Engineer: The target is the ferredoxin subunit of bifunctional 3-phenylpropionate/cinnamic acid dioxygenase, from a Gammaproteobacteria bacterium.

Target sequence: MNLKFHPVADKSELSNNDQLHVSLDEEEILICRENEDYYAISYYCSHATLALEGGYIYNSKIICPYHGAEFCLKTGQALTAPANEEIKKYPLSIEGTTISIGVEQV

Starting nanobody, numbered sequentially along the chain: QVQLVESGGGSVQAGGSLRLSCVASGDTSSISLSGWFRQAPGKEREGVAALLLAGGTAYYADSVKGRFTVSLDNAKNTVYLQMNSLKPEDTALYYCAAWVPELNDDGRPKIAIYWGQGTQVTVSA

Folding the sequences together gives this model.
């Protein structure tokens, strides 16, 4: 596995419970904030090819606003039907105020 | 395109119950998810409960699970939050929100979120 980290945002761009859409190469990524925790997940719901952006965030989970599929922000695990396939998580690092996302190259 | 009005807030002693109402008007047939948030003094807003309108699946924060119930009355376009076994830490301004699938100017799907003005709940010891 060969990860390359890309700086994509500043922490100031996200208030509590905010979400930020980032495109890196062929990856569509959603950055989610919950309190002081930051997560990077697939922009798309694994149940359907619809955006998770705007999804309801609670208890370190995000709810797809179209069909109610529920995913763990910490692991990407699908938690409730109709979703039974996890969503991709991306490694995220913060250096100072800079948010960077790891994307697999090969 | 959607207006939300909360009601049912008030003062109650610990252990008591309240029922909040969120009446939706406008293009209400488009709402996919309805939810409740709260903001206590000195704290950031937090999610409390949500209801997927198709199928009726409900989602609850751990702090309210077993005590609060969210439900829908389709005939009245009203989402309720039944709050039982209330505690002083439930004191907050409670907001209703609705998620509406819409299209961008370029025809791509997006979610619009509409908010009510909030209703105060105060729980005394």
């Amino acid at each position: 596995m060969n990860l390359k980290f890309h700086p994509v945002a500043d922490k100031s761009e996200l208030s509590n419970n905010d979400q930020l859409h980032v495109s890196l190469d062929e990856e569509e990524i959603l950055i989610c904030r919950e309190n002081e925790d930051y997560y990077a997940i697939s922009y798309y719901c694994s149940h359907a090819t619809l955006a998770l952006e705007g999804g309801y965030i609670y208890n370190s989970k995000i709810i797809c606003p179209y069909h109610g599929a529920e995913f763990c922000l910490k692991t990407g695990q699908a938690l409730t039907a109709p979703a039974n396939e996890e969503i991709k998580k991306y490694p995220l690092s913060i250096e100072g105020t800079t948010i960077s996302i790891g994307v697999e190259q090969v | 395109q959607v207006q939300l009005v909360e009601s049912g807030g008030g003062s109650v002693q610990a252990g008591g119950s309240l029922r909040l109402s969120c009446v939706a008007s406008g293009d209400t047939s488009s709402i996919s998810l309805s939810g409740w948030f709260r903001q206590a003094p000195g704290k950031e807003r937090e999610g409390v409960a949500a209801l997927l309108l198709a199928g009726g699946t409900a989602y609850y924060a751990d702090s309210v699970k077993g005590r609060f119930t969210v439900s829908l009355d389709n005939a009245k376009n009203t989402v309720y939050l039944q709050m039982n076994s209330l505690k002083p830490e439930d004191t907050a301004l409670y907001y209703c929100a609705a998620w509406v699938p819409e299209l961008n100017d370029d025809g791509r799907p997006k979610i619009a979120i509409y908010w009510g003005q909030g209703t105060q709940v105060t729980v005394s010891a």

Analyst: The structures and binding effects, however plausible, are predicted rather than measured.

Engineer: What does A50S+P109S do to the binder?

Analyst: The modelled interface deteriorates. A50 in CDR2 rests against target Y56, and P109 in CDR3 against target L50. Serine makes both spots more polar, which may suit these neighbors poorly, but the variant cannot be placed reliably, so its contacts are unknown.

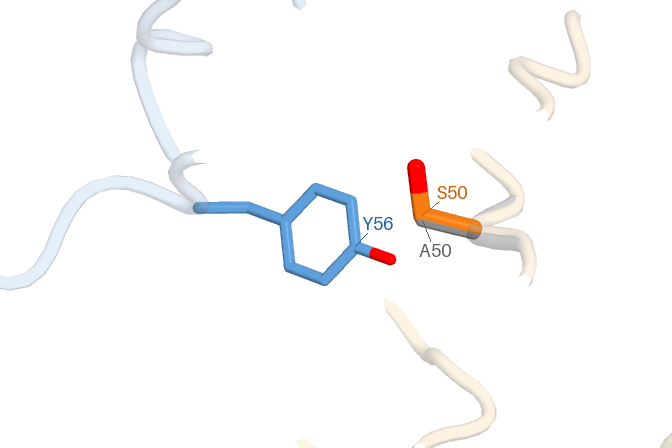
A50S beside target Y56, with the variant overlaid on the earlier pose, the old side chain gray, the new orange and the target blue. Only one of the repeated predictions is pictured each time, with dashes for its possible hydrogen bonds; some don't hold up in repeat predictions, and the text doesn't count them.

Engineer: Back on the starting design, what about S32E+P101T?

Analyst: That gives a predicted loss. S32 in CDR1 hydrogen-bonds to the backbone of target P65, while P101 in CDR3 meets target Y66. Charged glutamate cannot donate a hydrogen bond as serine can, though without a dependable pose, neither edit can be singled out.

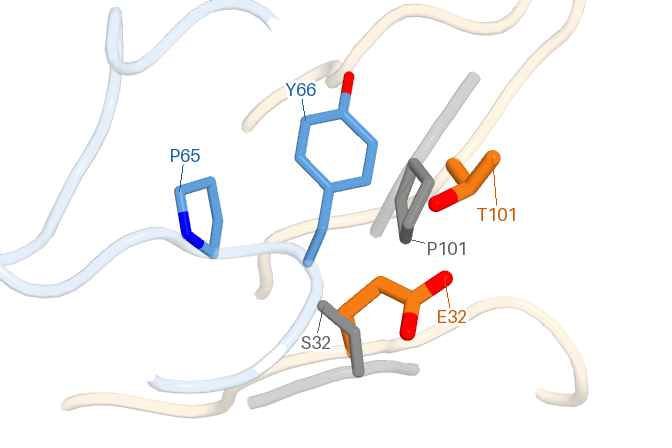
S32E+P101T with target P65 and Y66.

Engineer: And A50E+L52F, both in CDR2?

Analyst: The modelled interface deteriorates, so the starting design stays. Binder L52 lies against target H67 and G68. A rigid ring there, or a charge beside target Y56, may be hard to accommodate, but the new arrangement is uncertain.

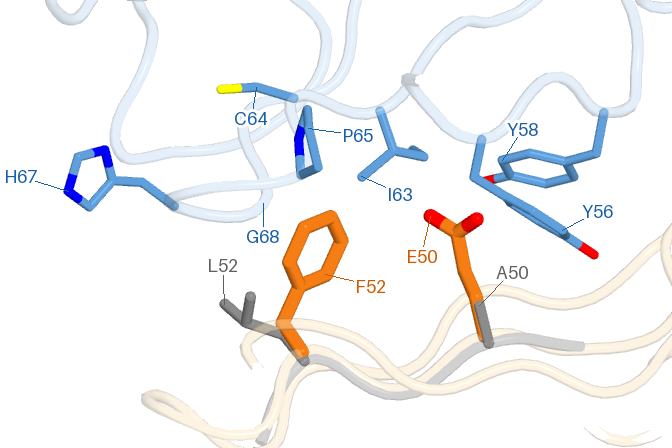
A50E+L52F overlaid on the earlier pose, near target Y56, H67 and G68.

Engineer: How does S32A+W99F fare?

Analyst: It brings a predicted gain and becomes the best design so far. A32 gives up the hydrogen bond to target P65 and only grazes it. In CDR3, F99 loses tryptophan's bond to the target G54 backbone but sits against G54, Y56 and P65.

Binder L33 gains contact with target Y56 and P65, and binder W36 gains a backbone hydrogen bond to Y56, while some framework links to target N16 and N59 disappear. The smaller ring may let the surfaces settle differently, although the edits share the credit.

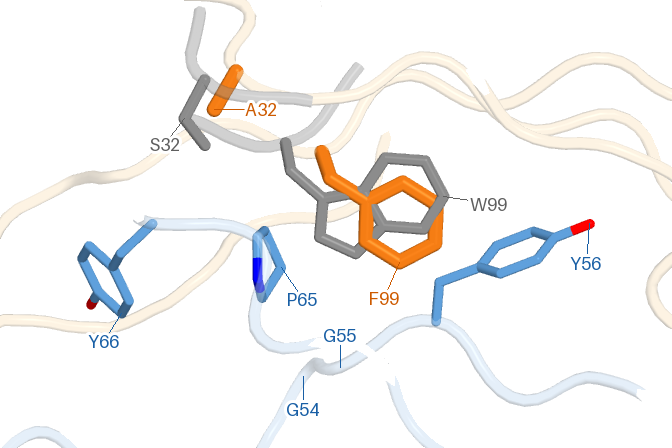
S32A+W99F with target G54, Y56 and P65.

Engineer: Building on that, what comes of A50H+I111F?

Analyst: A large predicted loss. I111 in CDR3 nestles against target G54, P65 and Y66. Rings here and at binder position 50 could crowd the interface, though there is no trustworthy pose to confirm it.

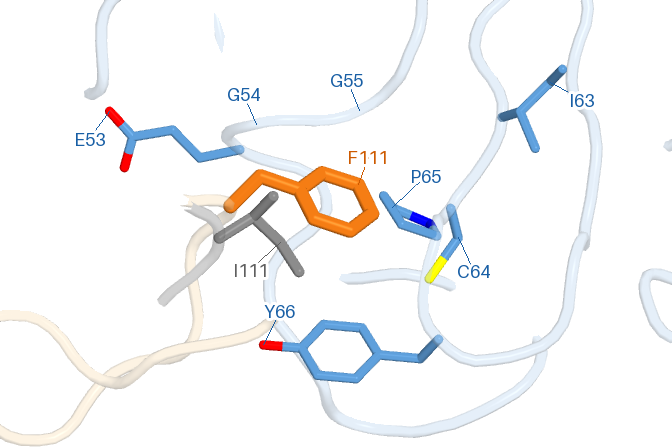
I111F overlaid on the earlier pose, near target G54, P65 and Y66.

Engineer: What about Y59F+F99R?

Analyst: The modelled interface deteriorates sharply. Y59 in CDR2 touches target Y58, I63, E70 and T80 and hydrogen-bonds to the G68 backbone. Phenylalanine lacks its hydroxyl, while arginine brings charge to where binder F99 meets the rings of target Y56 and P65. Either could hurt, and the new contacts are unresolved.

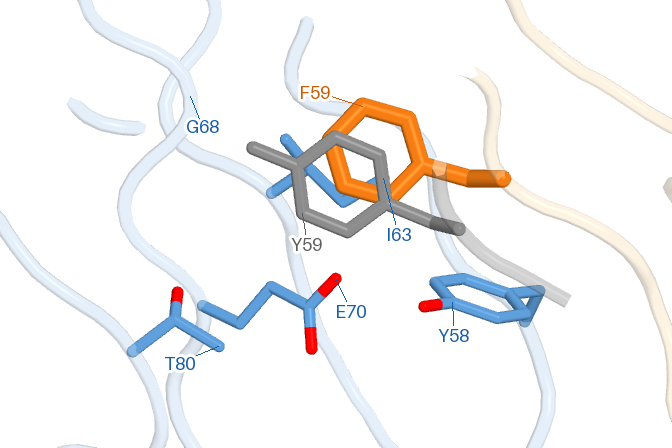
Y59F with target Y58, I63, G68, E70 and T80.

Engineer: And the round with L52M+Y59M?

Analyst: The modelled interface improves, and both edits carry forward. M52 keeps contact with target G68 but leaves H67. M59 retains target Y58 and I63 and adds Y56, giving up E70, T80 and the bond to G68. Flexible, nonpolar methionine may fit this hydrophobic patch well, though neither edit is tested alone.

Elsewhere, binder A32 settles against target P65 and binder E44 engages target N16. Binder L33 leaves P65, and binder W36 and V48 lose their backbone bonds to Y56.

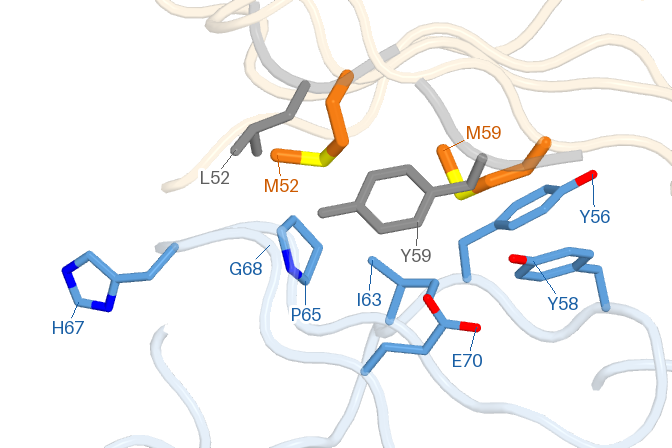
L52M+Y59M with target Y56, Y58, I63, H67 and G68.

Engineer: From there, what does M52R+I111K do?

Analyst: It produces a large predicted loss. Binder M52 by target G68 and binder I111 by target G54, P65 and Y66 both become positively charged. Burying those charges is plausibly costly, but the variant has no reliable placement.

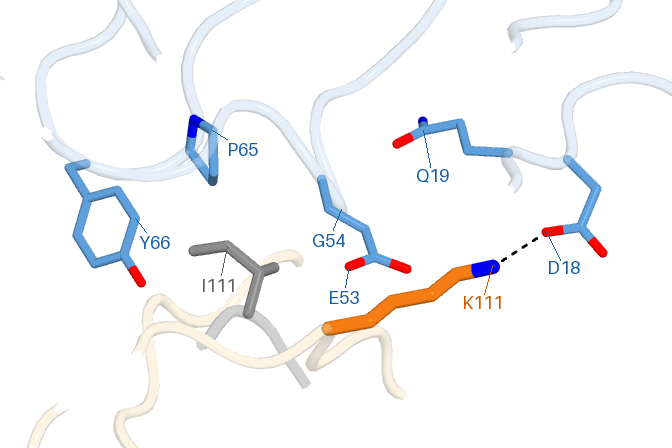
I111K with target E53, G54, P65 and Y66.

Engineer: How about L33I+I111T?

Analyst: The modelled interface deteriorates. In CDR1, residue 33 trades target Y56 for P65. T111 keeps target G54 and P65 but loses Y66, and binder F99 loses G54. A new salt bridge between binder K110 and target E53 apparently cannot make up for the lost nonpolar contact.

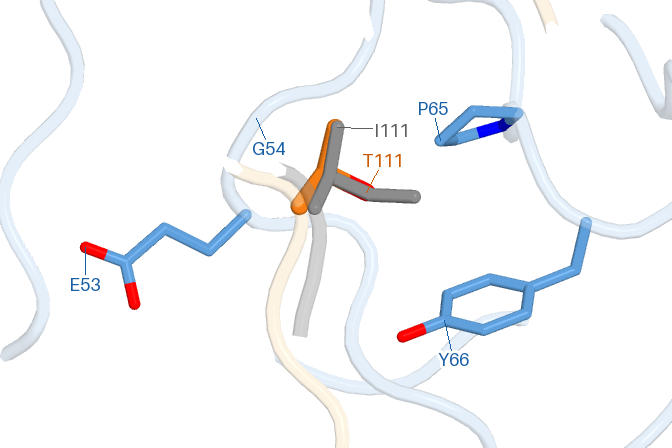
I111T with target E53, G54, P65 and Y66.

Engineer: What happens when M59Y+F99W restores two original residues?

Analyst: The result is a predicted loss, so M59 and F99 stay. Hydrogen bonds to the backbone of target G68 and G54 return, and the framework gains bonds to target N17 and Y56. However, residue 59 leaves Y56, binder A32 loses target P65, and binder K110 loses its backbone bond to target Y66. Fit seems to matter more here than added hydrogen bonds.

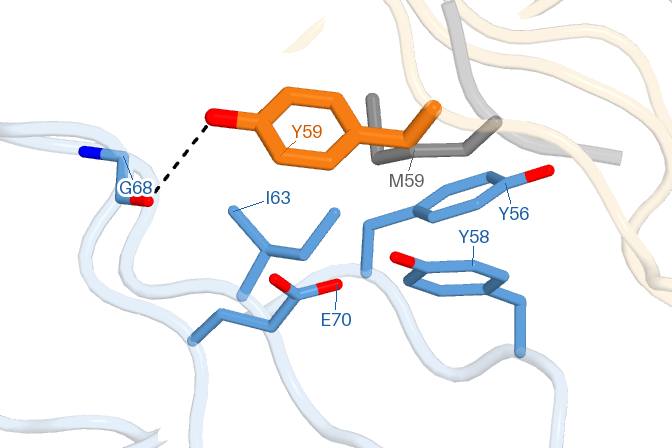
M59Y with target Y56, Y58, I63, G68 and E70.

Engineer: And A50W+I113Q?

Analyst: The modelled interface deteriorates badly. I113 in CDR3 only brushes target G54, whereas binder A50 sits directly against target Y56. Tryptophan's bulk is therefore the likelier cause, but that is an inference from the old contacts, since the new pose is uncertain.

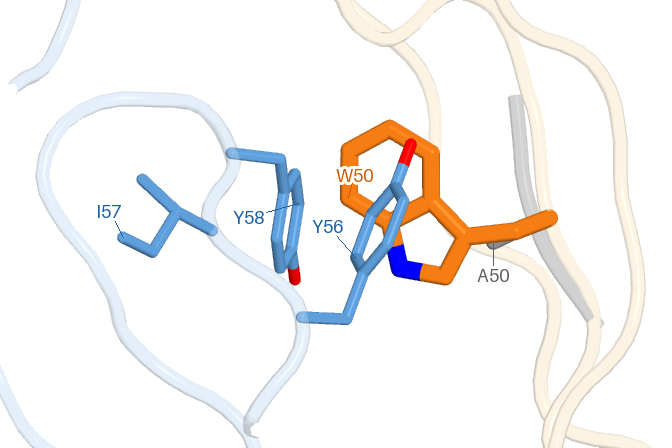
A50W overlaid on the earlier pose, near target Y56, I57 and Y58.

Engineer: What does F99Y+P109R give?

Analyst: A large predicted loss, with no dependable pose. Binder F99, against target G54 and Y56, acquires a hydroxyl. Binder P109, against target L50 and Y66, becomes long, flexible and charged, which might disturb both those contacts and the shape of CDR3. This round cannot separate the two effects.

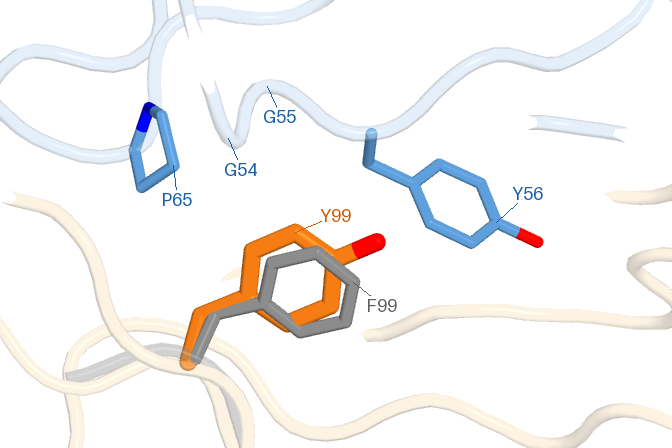
F99Y overlaid on the earlier pose, near target G54, G55, Y56 and P65.

Engineer: What about P101R+P109F?

Analyst: Here the modelled interface deteriorates. Both new side chains touch target Y66, but F109 lacks proline's contact with target L50. Binder A32 also loses target P65, and the backbone bond from binder K110 to Y66 goes. Replacing two prolines may loosen the loop.

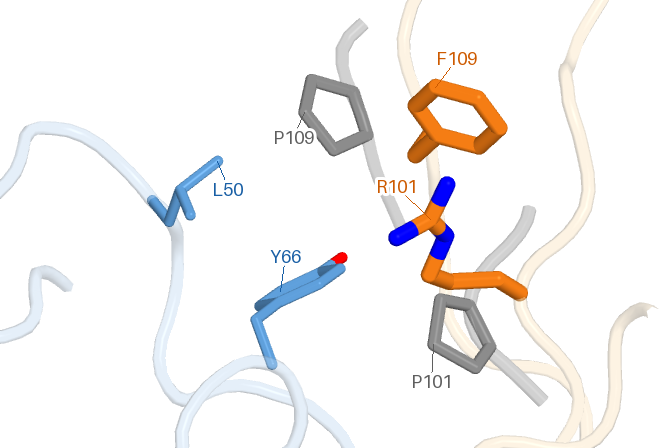
P101R+P109F with target L50 and Y66.

Engineer: How does P101A+I111V turn out?

Analyst: The predicted loss is large. A101 scarcely reaches target Y66, while V111 still meets target G54, P65 and Y66. Smaller side chains may cover that patch less fully, but the contacts do not explain so large an effect.

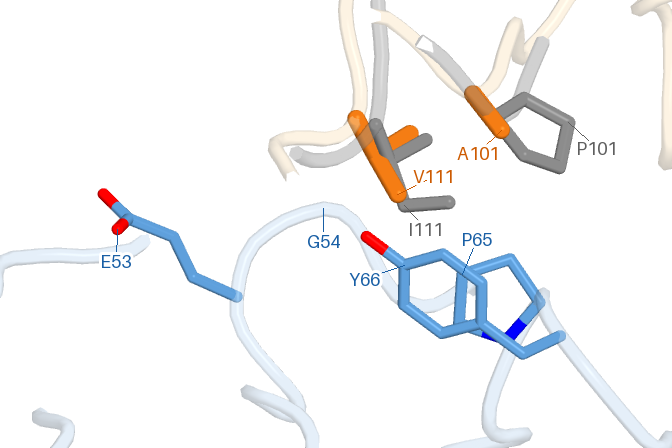
P101A+I111V with target G54, P65 and Y66.

Engineer: And M59L+I111T?

Analyst: The modelled interface deteriorates steeply. Branched leucine may not follow methionine's path along target Y56, Y58 and I63, and threonine puts a shorter, polar group by target P65 and Y66. Both ideas are tentative because the variant's placement is unclear.

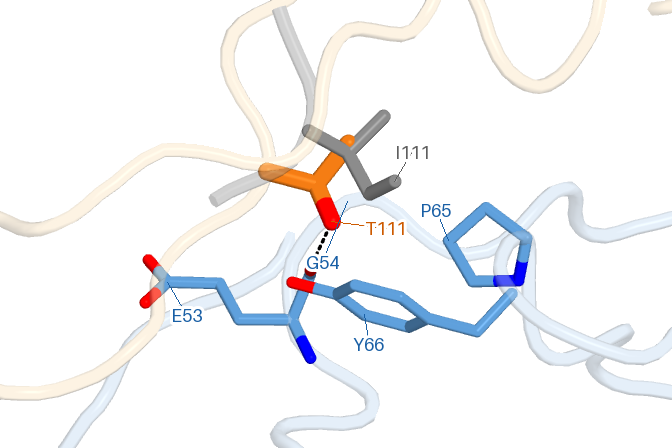
I111T beside target E53, G54, P65 and Y66.

Engineer: What follows from I111V+I113V?

Analyst: A large predicted loss, although each side chain sheds just one carbon. Binder I111 meets target G54, P65 and Y66, while I113 only skims G54, so shortening residue 111 is the stronger suspect. No reliable pose shows what changes.

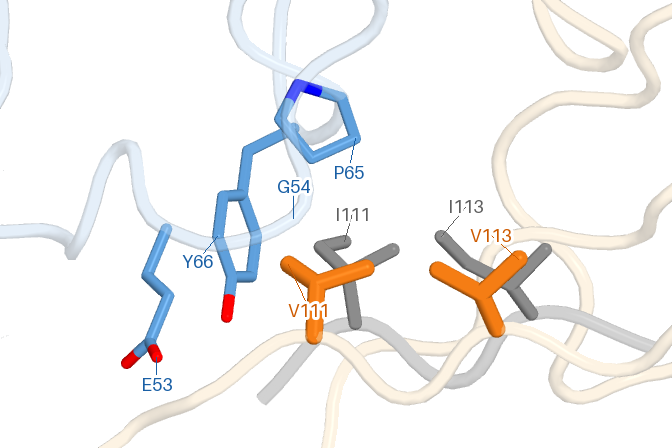
I111V+I113V with target G54, P65 and Y66.

Engineer: What about A50Q+F99I?

Analyst: The modelled interface deteriorates greatly, leaving the best design so far unchanged. Both binder positions touch target Y56. Glutamine adds polar bulk, and isoleucine replaces a flat ring with a branched chain. Either may spoil the fit, though the resulting contacts are unknown.

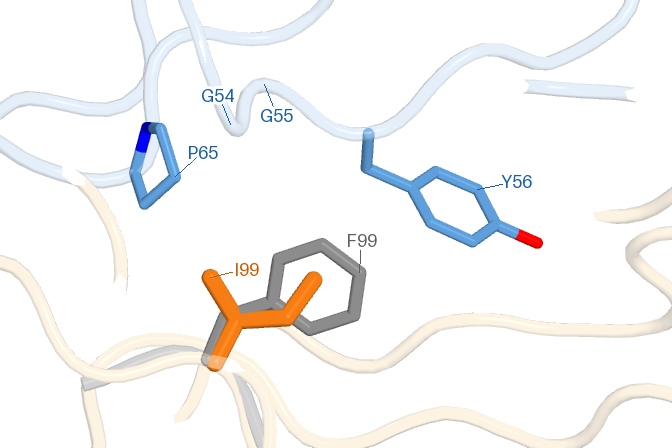
F99I overlaid on the earlier pose, near target G54, G55, Y56 and P65.

Engineer: And F99Y+P101K?

Analyst: That is a predicted gain, and both edits are kept. Y99 still lies against target G54 and Y56, and K101 against target Y66, perhaps through lysine's hydrocarbon stretch. These unchanged contacts do not explain the gain. Since tyrosine is compatible with an improvement here, the earlier loss with F99Y+P109R more likely stems from P109R or that particular pairing.

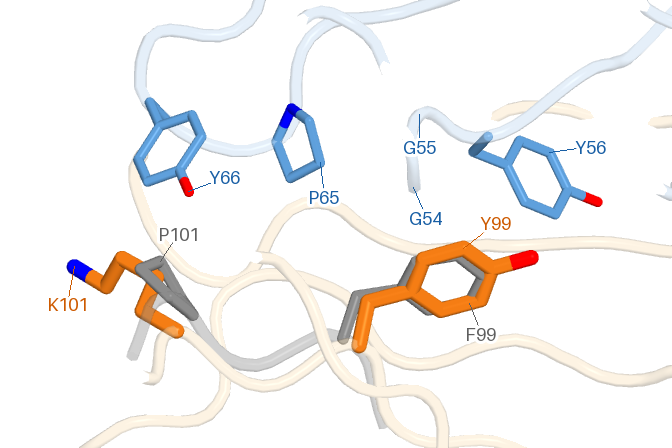
F99Y+P101K with target G54, Y56, P65 and Y66.

Engineer: Which design is best overall?

Analyst: The one carrying S32A+L52M+Y59M+W99Y+P101K. It shows a large predicted gain over the start, with moderate confidence in its modelled interface.

Final sequence: QVQLVESGGGSVQAGGSLRLSCVASGDTSSIALSGWFRQAPGKEREGVAALMLAGGTAMYADSVKGRFTVSLDNAKNTVYLQMNSLKPEDTALYYCAAYVKELNDDGRPKIAIYWGQGTQVTVSA

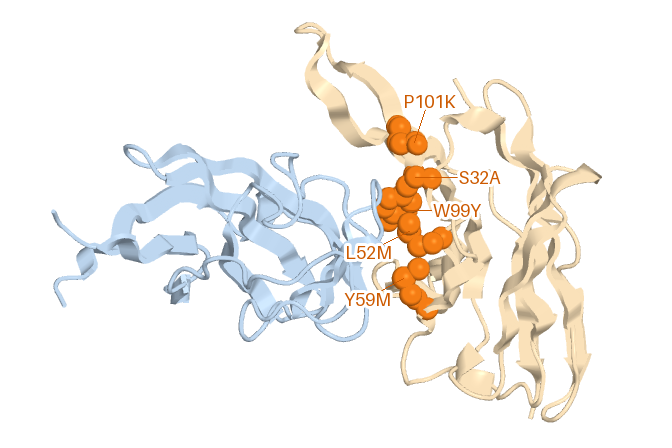
The whole final complex, with the target pale blue, the binder pale orange and side chains that differ from the start as orange spheres.

Engineer: What does this target want from a binder?

Analyst: The predictions favor close, largely nonpolar contact around target Y56 and P65–Y66. Because the edits come in pairs, preferences at single positions remain inferences.

Target Y56 is surrounded by binder L33, F37, A50, M59 and Y99. The favored designs keep alanine at 50 and have phenylalanine or tyrosine at 99. They pair methionine at 59, which also reaches target Y58 and I63, with methionine at 52, beside target P65 and G68.

Around target P65 and Y66, the predictions favor a small alanine at binder position 32, proline at 109 and isoleucine at 111, while 101 accepts lysine. The framework adds polar links, from binder E44 to target N16 and R33, and from binder Y60 and D62 to target N59.

The predictions argue against replacing binder A50, P109 or I111, since every variant that does so fares worse, even with valine at 111. Designs with arginine at 52 or 99 also fare poorly. The original side-chain hydrogen bonds at 32, 59 and 99 appear dispensable, as the modelled interface improves in rounds that give them up while keeping nonpolar contact.